User: The target is a SUI1 domain-containing protein from Bacteroidota: MTKSKNKNQYDRGIVYSTNPEFQFNDSQNTEPQTLPPPQQNLRVLLDRKLKGGKKATLITGFIGSSADLAALAKQMKNLCAAGGSVTHGEILVQGDFRQKVMDFLLSKGYKVKLSGG

The starting binder is a nanobody, numbered sequentially along its chain: QVQLQESGGGLVQAGGSLRLSCAASGSISNIIYMGWYRQAPGKEREQVAGIYKSGYIEYADSVKGRFTISRDNDTVYLQMNSLKPEDTAVYYCAALLRDPSDPSYGEKYWGQGTQVTVSS

Computed backbone of the complex, before any changes:
């Protein structure tokens, strides 16, 4: 009267279960490949809509991985010696640094346009 | 209309030093950046160091602490210390000029290059 159907061995333990599906979610979450600078079309603009009349420089249009965008943002903060952030794929640097940012991006081979403020 | 003339390249033993110079002439008032680049055989040209009109300076990670860029008016220098065989390349000077009529446009001018060879 062996009604314990292999509770020591099989489908209950799932020790050797066929859970390969949990390994297979890597190919669908790849970030976009970062475009080289000449293939980017960046914009640099002044944001004057901050409360209190504060100004910020925005860099928009970057196509690439979040890691590469963060690296560019770090360079922008170092260049400007100012605080900044990345939100929704755009870089914000506190203050009006449009000319410094333009010169830097042009020197790196980016296609970049200065938009009005 | 900018012309760049490089000098100072040559053959040096590992651990040695060289100083490159790049003199800019012509319509130099619009220069917003000058930099040094290098290209080894079979490799892409890479920035080594740059100096902006604002005074901002940058270096490639591979040369930080060994190379120093400086500027005296329209001449830019690259002091290269503690040279390694991996530094062997043709070194190019570049200058970026902003178009006075379009601040979103810049034109980069290149020197002819100077060979640096570091022997072990």

Reply: Every structure and binding outcome here is computed rather than measured.

User: In the first round, which is predicted to bind more tightly, the E58D variant or the starting design?

Reply: The starting design. Glu58 in CDR2 forms a salt bridge with the target's Lys108, and so does Asp58. The shorter side chain may reach that lysine less comfortably.

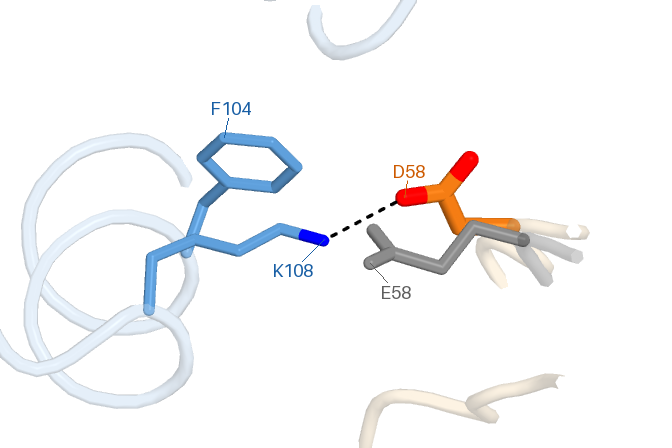
E58D beside the target's Phe104 and Lys108, with the old side chain gray, the new one orange and target residues blue. Throughout, dashed lines are the polar contacts of just the one model drawn; the text goes by what most predictions agree on, which may be fewer bonds.

User: Would you expect I32M+Y52D+G106S to loosen the binder's hold?

Reply: Yes, the predicted hold is far looser, with no reliable pose. Ile32 in CDR1 lay against the target's Asp103, and Gly106 in CDR3 grazed the target's Leu106. Tyr52 in CDR2 covered the target's Asp103, Phe104 and Ser107, hydrogen-bonding to the serine. An acid there could repel Asp103, but no mutation is isolated.

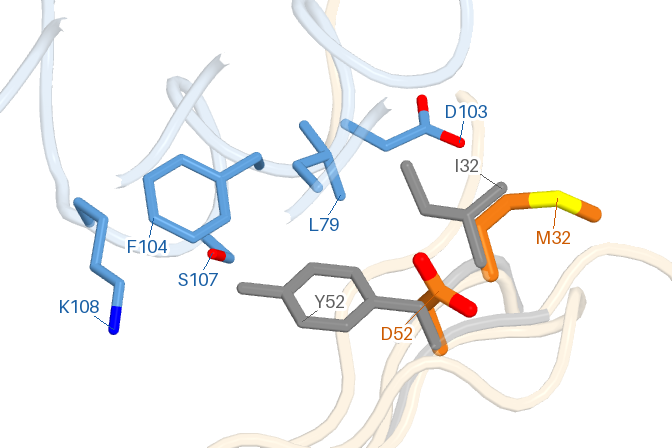
Y52D and I32M, overlaid on the earlier pose, near the target's Asp103, Phe104 and Ser107.

User: Would Y52N be expected to raise or lower binding?

Reply: Lower it sharply, most likely, and no convincing complex emerges. Asparagine can hydrogen-bond, but it is probably too small and polar to replace the ring's packing on the target helix at Asp103, Phe104 and Ser107.

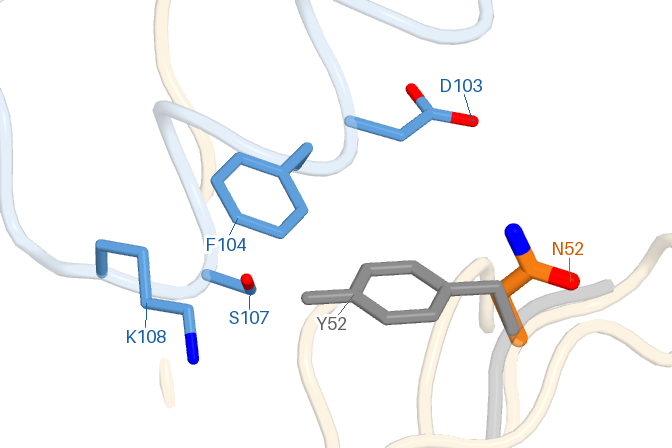
Y52N, overlaid on the earlier pose, with the target's Asp103, Phe104, Ser107 and Lys108.

User: Would L96G+R98G+P103L, all in CDR3, be a predicted gain or loss?

Reply: A large predicted loss, with the binding mode uncertain. Leu96 packed against the target's Leu106 and Ser107, while Arg98 met the target's Gln99 and paired with its Asp103. The binder's Pro103 made only glancing contact. Glycines remove side chains and add flexibility, which could unsettle the loop, though the effects can't be separated.

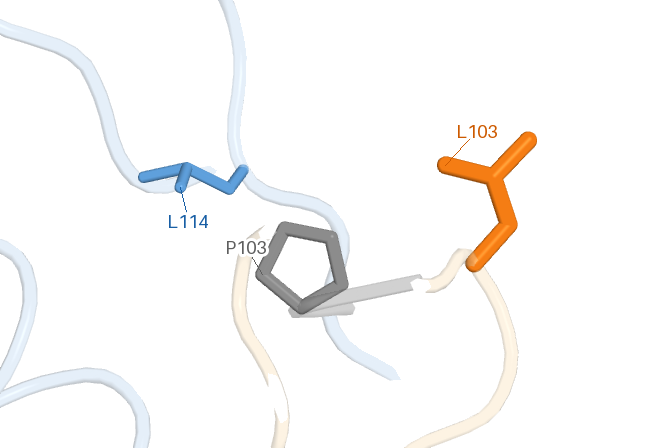
P103L, overlaid on the earlier pose, near the target's Leu114.

User: Does Y33I+Y56L+G106W give better predicted affinity?

Reply: No, far poorer predicted affinity, and no dependable pose. Tyr33 in CDR1 rested on the target's Ser107, and Tyr56 in CDR2 on its Leu79 and Phe104. Losing those rings could cost packing, or tryptophan could crowd the space that the binder's Gly106 left open.

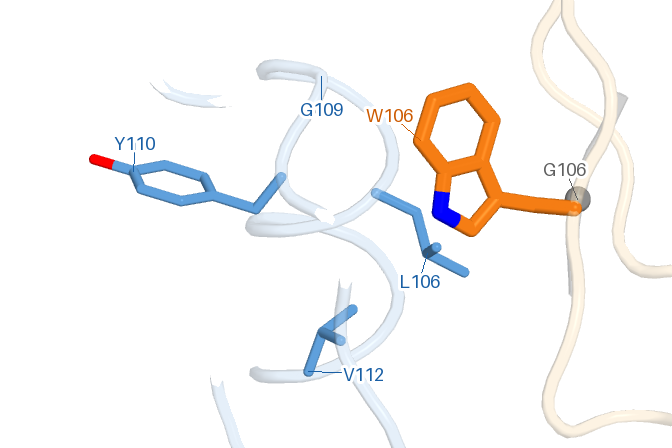
G106W, overlaid on the earlier pose, among the target's Leu106, Gly109, Tyr110 and Val112.

User: Compare I32A+Y56L+L96I with the working design: which is modelled as binding more tightly?

Reply: The working design, still the starting sequence, is predicted to be far tighter, and the variant's placement is unclear. All these side chains packed on the target: Ile32 on Asp103, Tyr56 on Leu79 and Phe104, and Leu96 on Leu106 and Ser107. Shrinking or reshaping them together may spoil the fit.

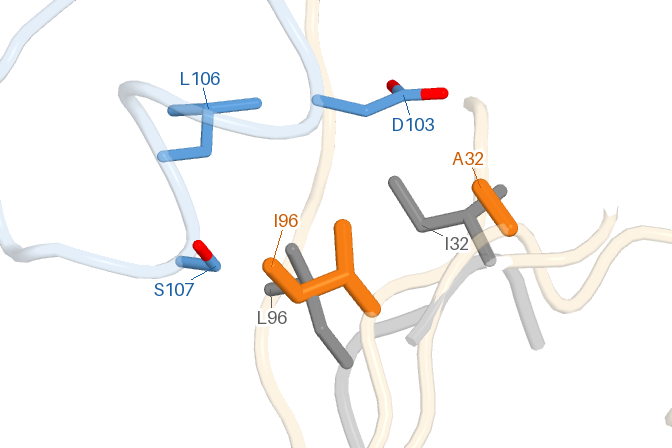
L96I and I32A with the target's Asp103, Leu106 and Ser107.

User: Would you expect R98Y to loosen the hold?

Reply: Yes, it is predicted to loosen greatly, leaving no trustworthy pose. Arg98 lay along the target's Gln99 and formed a salt bridge with its Asp103. Tyrosine has no charge to offer, so this design probably depends on a cation near that acid.

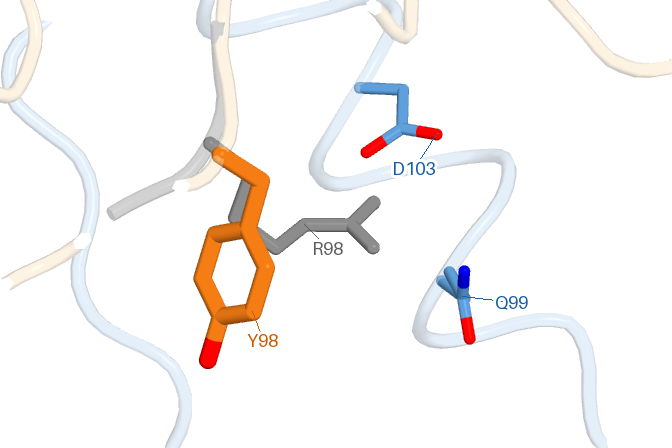
R98Y, overlaid on the earlier pose, with the target's Gln99 and Asp103.

User: Would L96F be expected to raise or lower binding?

Reply: Lower it, most likely. Phe96 touches the target's Leu106 and Ser107 just as leucine did, so the contacts don't explain the drop. A rigid ring may be too bulky here.

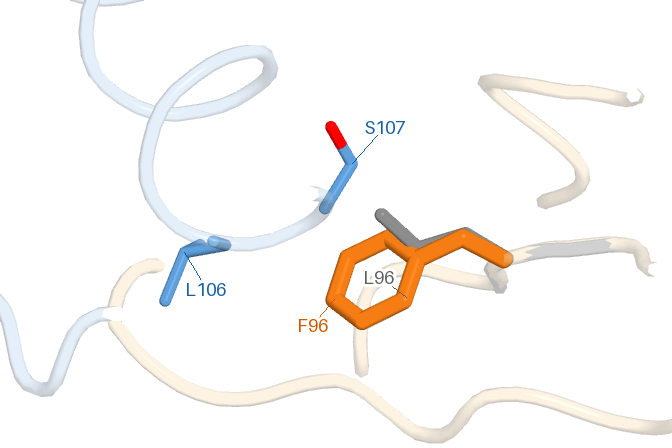
L96F with the target's Leu106 and Ser107, the old binder overlaid on the new pose.

User: Would Y33H+K53R+S104T be a predicted gain or loss?

Reply: A predicted gain, and it becomes the working design. His33 keeps tyrosine's contact with the target's Ser107. In CDR2, Lys53 had no stable partner, whereas Arg53 forms a salt bridge with the target's Asp103.

In CDR3, Ser104 touched the target's Lys113 and hydrogen-bonded to the backbone of its Leu114. Thr104 instead packs on the target's Lys111 and Lys113 and bonds backbone to backbone with its Val112, which suits threonine's preference for extended conformations. The binder's Tyr105 also reaches that Lys111.

Meanwhile, the binder's Gln47, Tyr56 and Arg98 lose touch with the target's Lys108, Phe104 and Gln99, respectively. The new salt bridge and strand pairing may outweigh that, but no single mutation can take the credit.

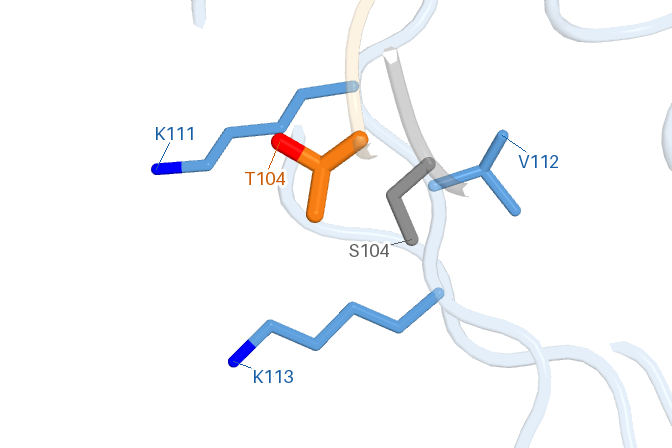
S104T with the target's Lys111, Val112 and Lys113, the old binder overlaid on the new pose.

User: Does S54D+Y56F+Y105S give better predicted affinity?

Reply: No, much poorer predicted affinity. In CDR2, Asp54 turns serine's contact with the target's Lys100 into a salt bridge, and Phe56 stays on its Leu79. However, the binder's Ser105 and Thr104 leave the target's Lys111, and Arg98 displaces Arg53 as the partner of the target's Asp103. Those losses may matter more than the new charge pair.

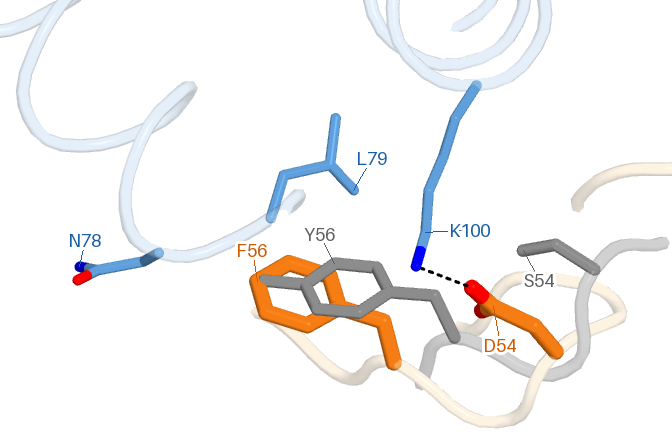
Y56F and S54D with the target's Asn78, Leu79 and Lys100.

User: Which is predicted to bind more tightly, the L96I variant or the working design?

Reply: Neither; the predictions look equivalent, so Leu96 stays. Ile96 keeps the target's Ser107 but gives up its Leu106, which the binder's Ile32 now touches, perhaps compensating. The binder's Thr104 and Tyr105 also slip off the target's Lys111 without an evident net cost.

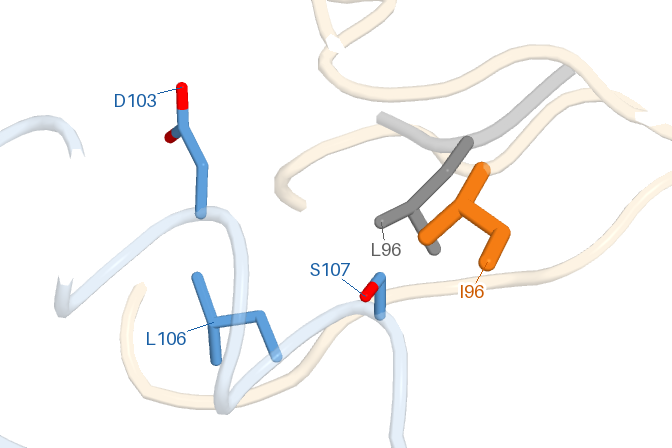
L96I with the target's Asp103, Leu106 and Ser107.

User: Would you expect Y52L to loosen the hold?

Reply: No, the predicted hold is about unchanged, and Tyr52 is kept. Leucine loses the target's Ser107, hydrogen bond included, but still covers its Asp103 and Phe104. The binder's Tyr56 regains that Phe104, and Ile32 reaches the target's Leu106. Nonpolar bulk with some repacking seems able to stand in for tyrosine.

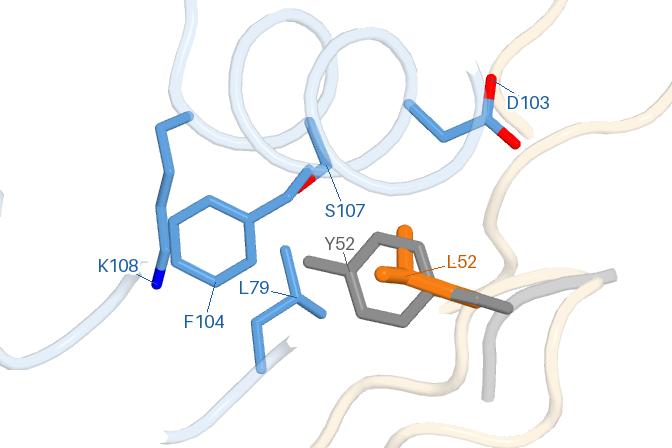
Y52L with the target's Leu79, Asp103, Phe104 and Ser107.

User: Would I32E be expected to raise or lower binding?

Reply: Lower it greatly, most likely, with no well-defined complex. Ile32 sat against the target's Asp103, so glutamate would probably trade nonpolar packing for repulsion between acids.

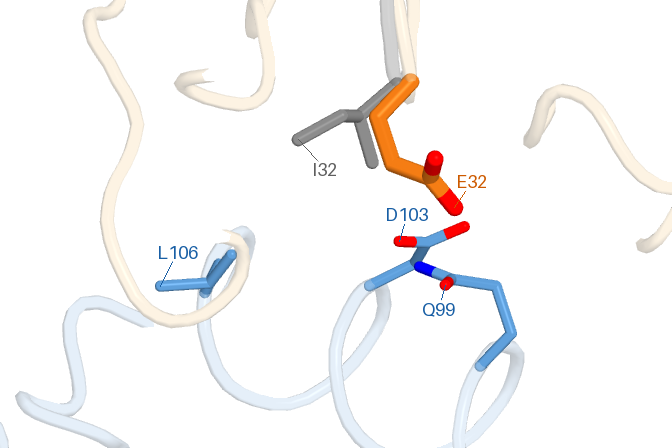
I32E, overlaid on the earlier pose, with the target's Gln99, Asp103 and Leu106.

User: Would Y105R be a predicted gain or loss?

Reply: A predicted gain, and it joins the working design. Like tyrosine, Arg105 packs on the target's Lys111, and it adds a hydrogen bond to the backbone of the target's Pro38. Arginine's long chain can lie along a lysine while its tip reaches a carbonyl, which apparently outweighs bringing positive charges together.

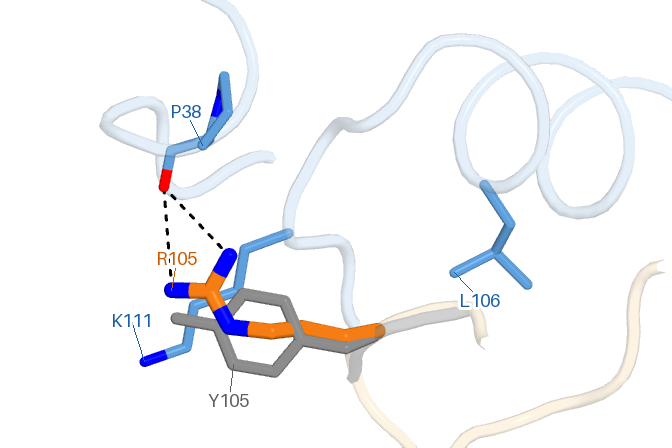
Y105R with the target's Pro38, Leu106 and Lys111.

User: Does Y52F give better predicted affinity?

Reply: No, poorer predicted affinity. The ring still covers the target's Asp103, Phe104 and Ser107, but the hydrogen bond to the serine is gone. Leucine lost that bond harmlessly in the previous working design, so the hydroxyl may matter mainly when a rigid ring occupies the site.

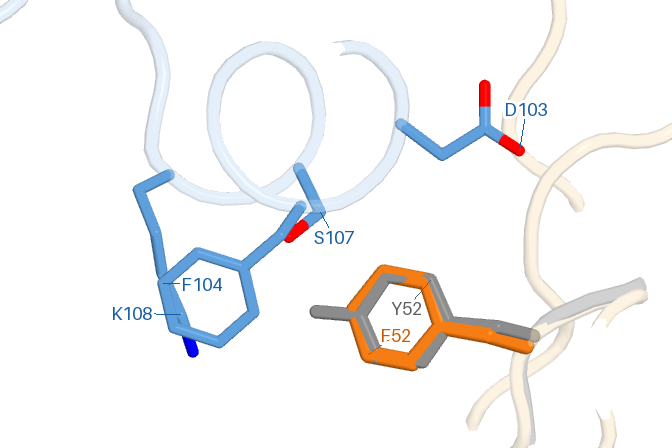
Y52F with the target's Asp103, Phe104, Ser107 and Lys108.

User: Compare R53D with the working design: which is predicted to bind more tightly?

Reply: The working design, by a wide predicted margin. The salt bridge to the target's Asp103 gives way to neighbouring negative charges, and the pose shifts, probably through repulsion. The binder's Arg98 takes over the bridge but leaves the target's Leu106, while Ser54 and Thr104 lose the target's Lys100 and Lys111, respectively.

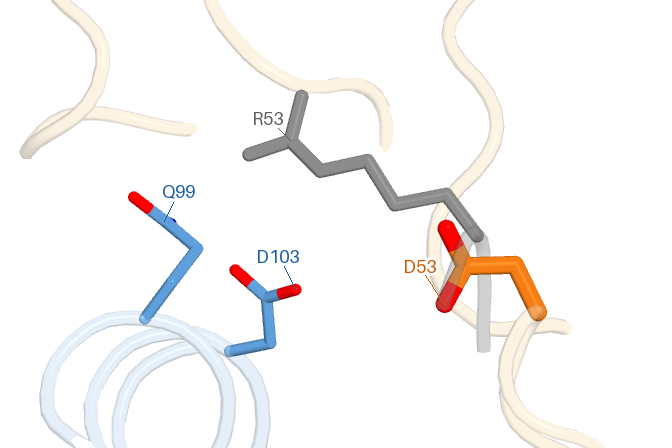
R53D with the target's Gln99 and Asp103.

User: Would you expect L96F to loosen the hold of this working design?

Reply: Yes, the predicted loosening is large, beyond that in the starting design. Phe96 keeps the target's Ser107 but loses its Leu106, which Ile32 picks up. Isoleucine did the same at no apparent cost, so the ring's bulk is the likelier problem.

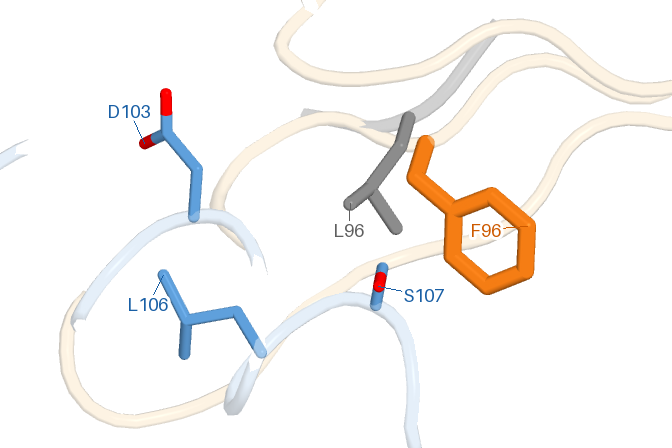
L96F with the target's Asp103, Leu106 and Ser107.

User: Would Y52D+L96I+G106R be expected to raise or lower binding?

Reply: Lower it steeply, most likely, and the pose is unresolved. L96I was tolerated earlier, which points toward the other mutations. Asp52 would replace a ring with an acid beside the target's Asp103, and Arg106 adds bulk where glycine only brushed the target's Leu106.

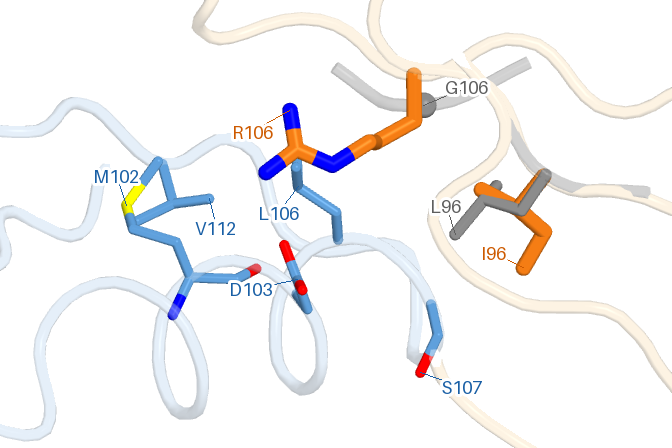
G106R and L96I, overlaid on the earlier pose, near the target's Met102, Leu106, Ser107 and Val112.

User: Would S54D alone be a predicted gain or loss?

Reply: A large predicted loss. Where serine simply touched the target's Lys100, Asp54 forms a salt bridge. Yet the neighbouring Arg53 again yields the target's Asp103 to Arg98, which leaves the target's Leu106, and Thr104 comes off its Lys111. An attractive local pair seems to disturb a better overall arrangement.

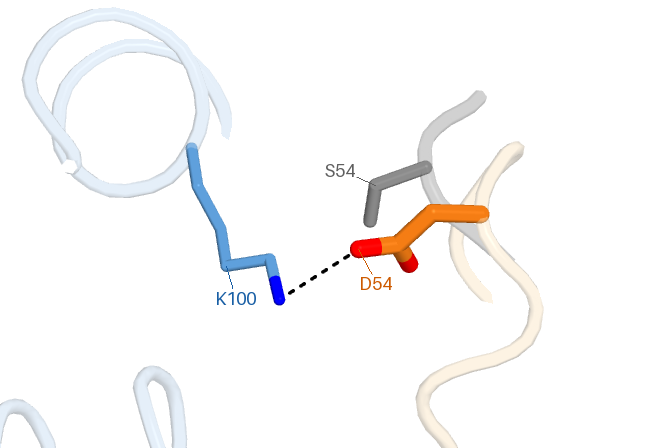
S54D with the target's Lys100.

User: Which design is best overall, and what does this target want?

Reply: The best carries Y33H+K53R+S104T+Y105R. It has a confidently modelled interface and is predicted to bind far better than the start: QVQLQESGGGLVQAGGSLRLSCAASGSISNIIHMGWYRQAPGKEREQVAGIYRSGYIEYADSVKGRFTISRDNDTVYLQMNSLKPEDTAVYYCAALLRDPSDPTRGEKYWGQGTQVTVSS

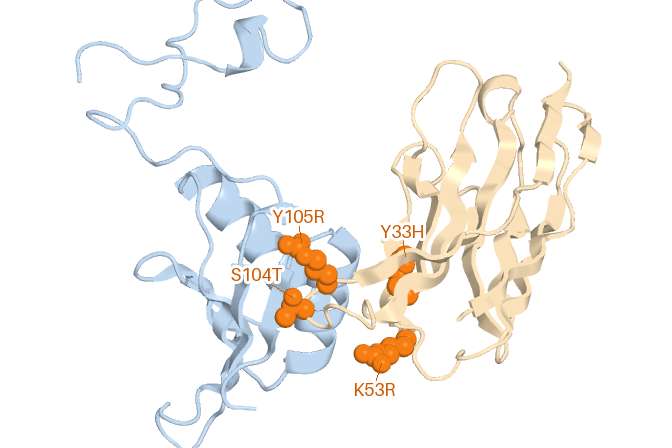
The whole final complex, with the target pale blue, the binder pale orange and side chains that differ from the start as orange spheres.

The predictions favor a binder that covers the target helix from Lys100 to Lys108 and pairs with the following strand. The target's Asp103 suits a nearby positive charge, supplied by Arg53, and its Lys108 suits glutamate over aspartate at binder position 58.

For packing, they favor Ile32, Tyr52 and an aliphatic side chain at 96, with leucine tolerated at 52. Ser54, Tyr56 and Arg98 rest on the target's Lys100, Leu79 and Leu106, respectively. In CDR3, Thr104 pairs with the target's Val112 backbone, while Arg105 lies along its Lys111 and reaches its Pro38 backbone.

They disfavor acids at binder positions 32, 53 and 54, even where a new salt bridge forms, along with small polar residues at 52, phenylalanine at 52 or 96, and, in the starting design, tyrosine at 98.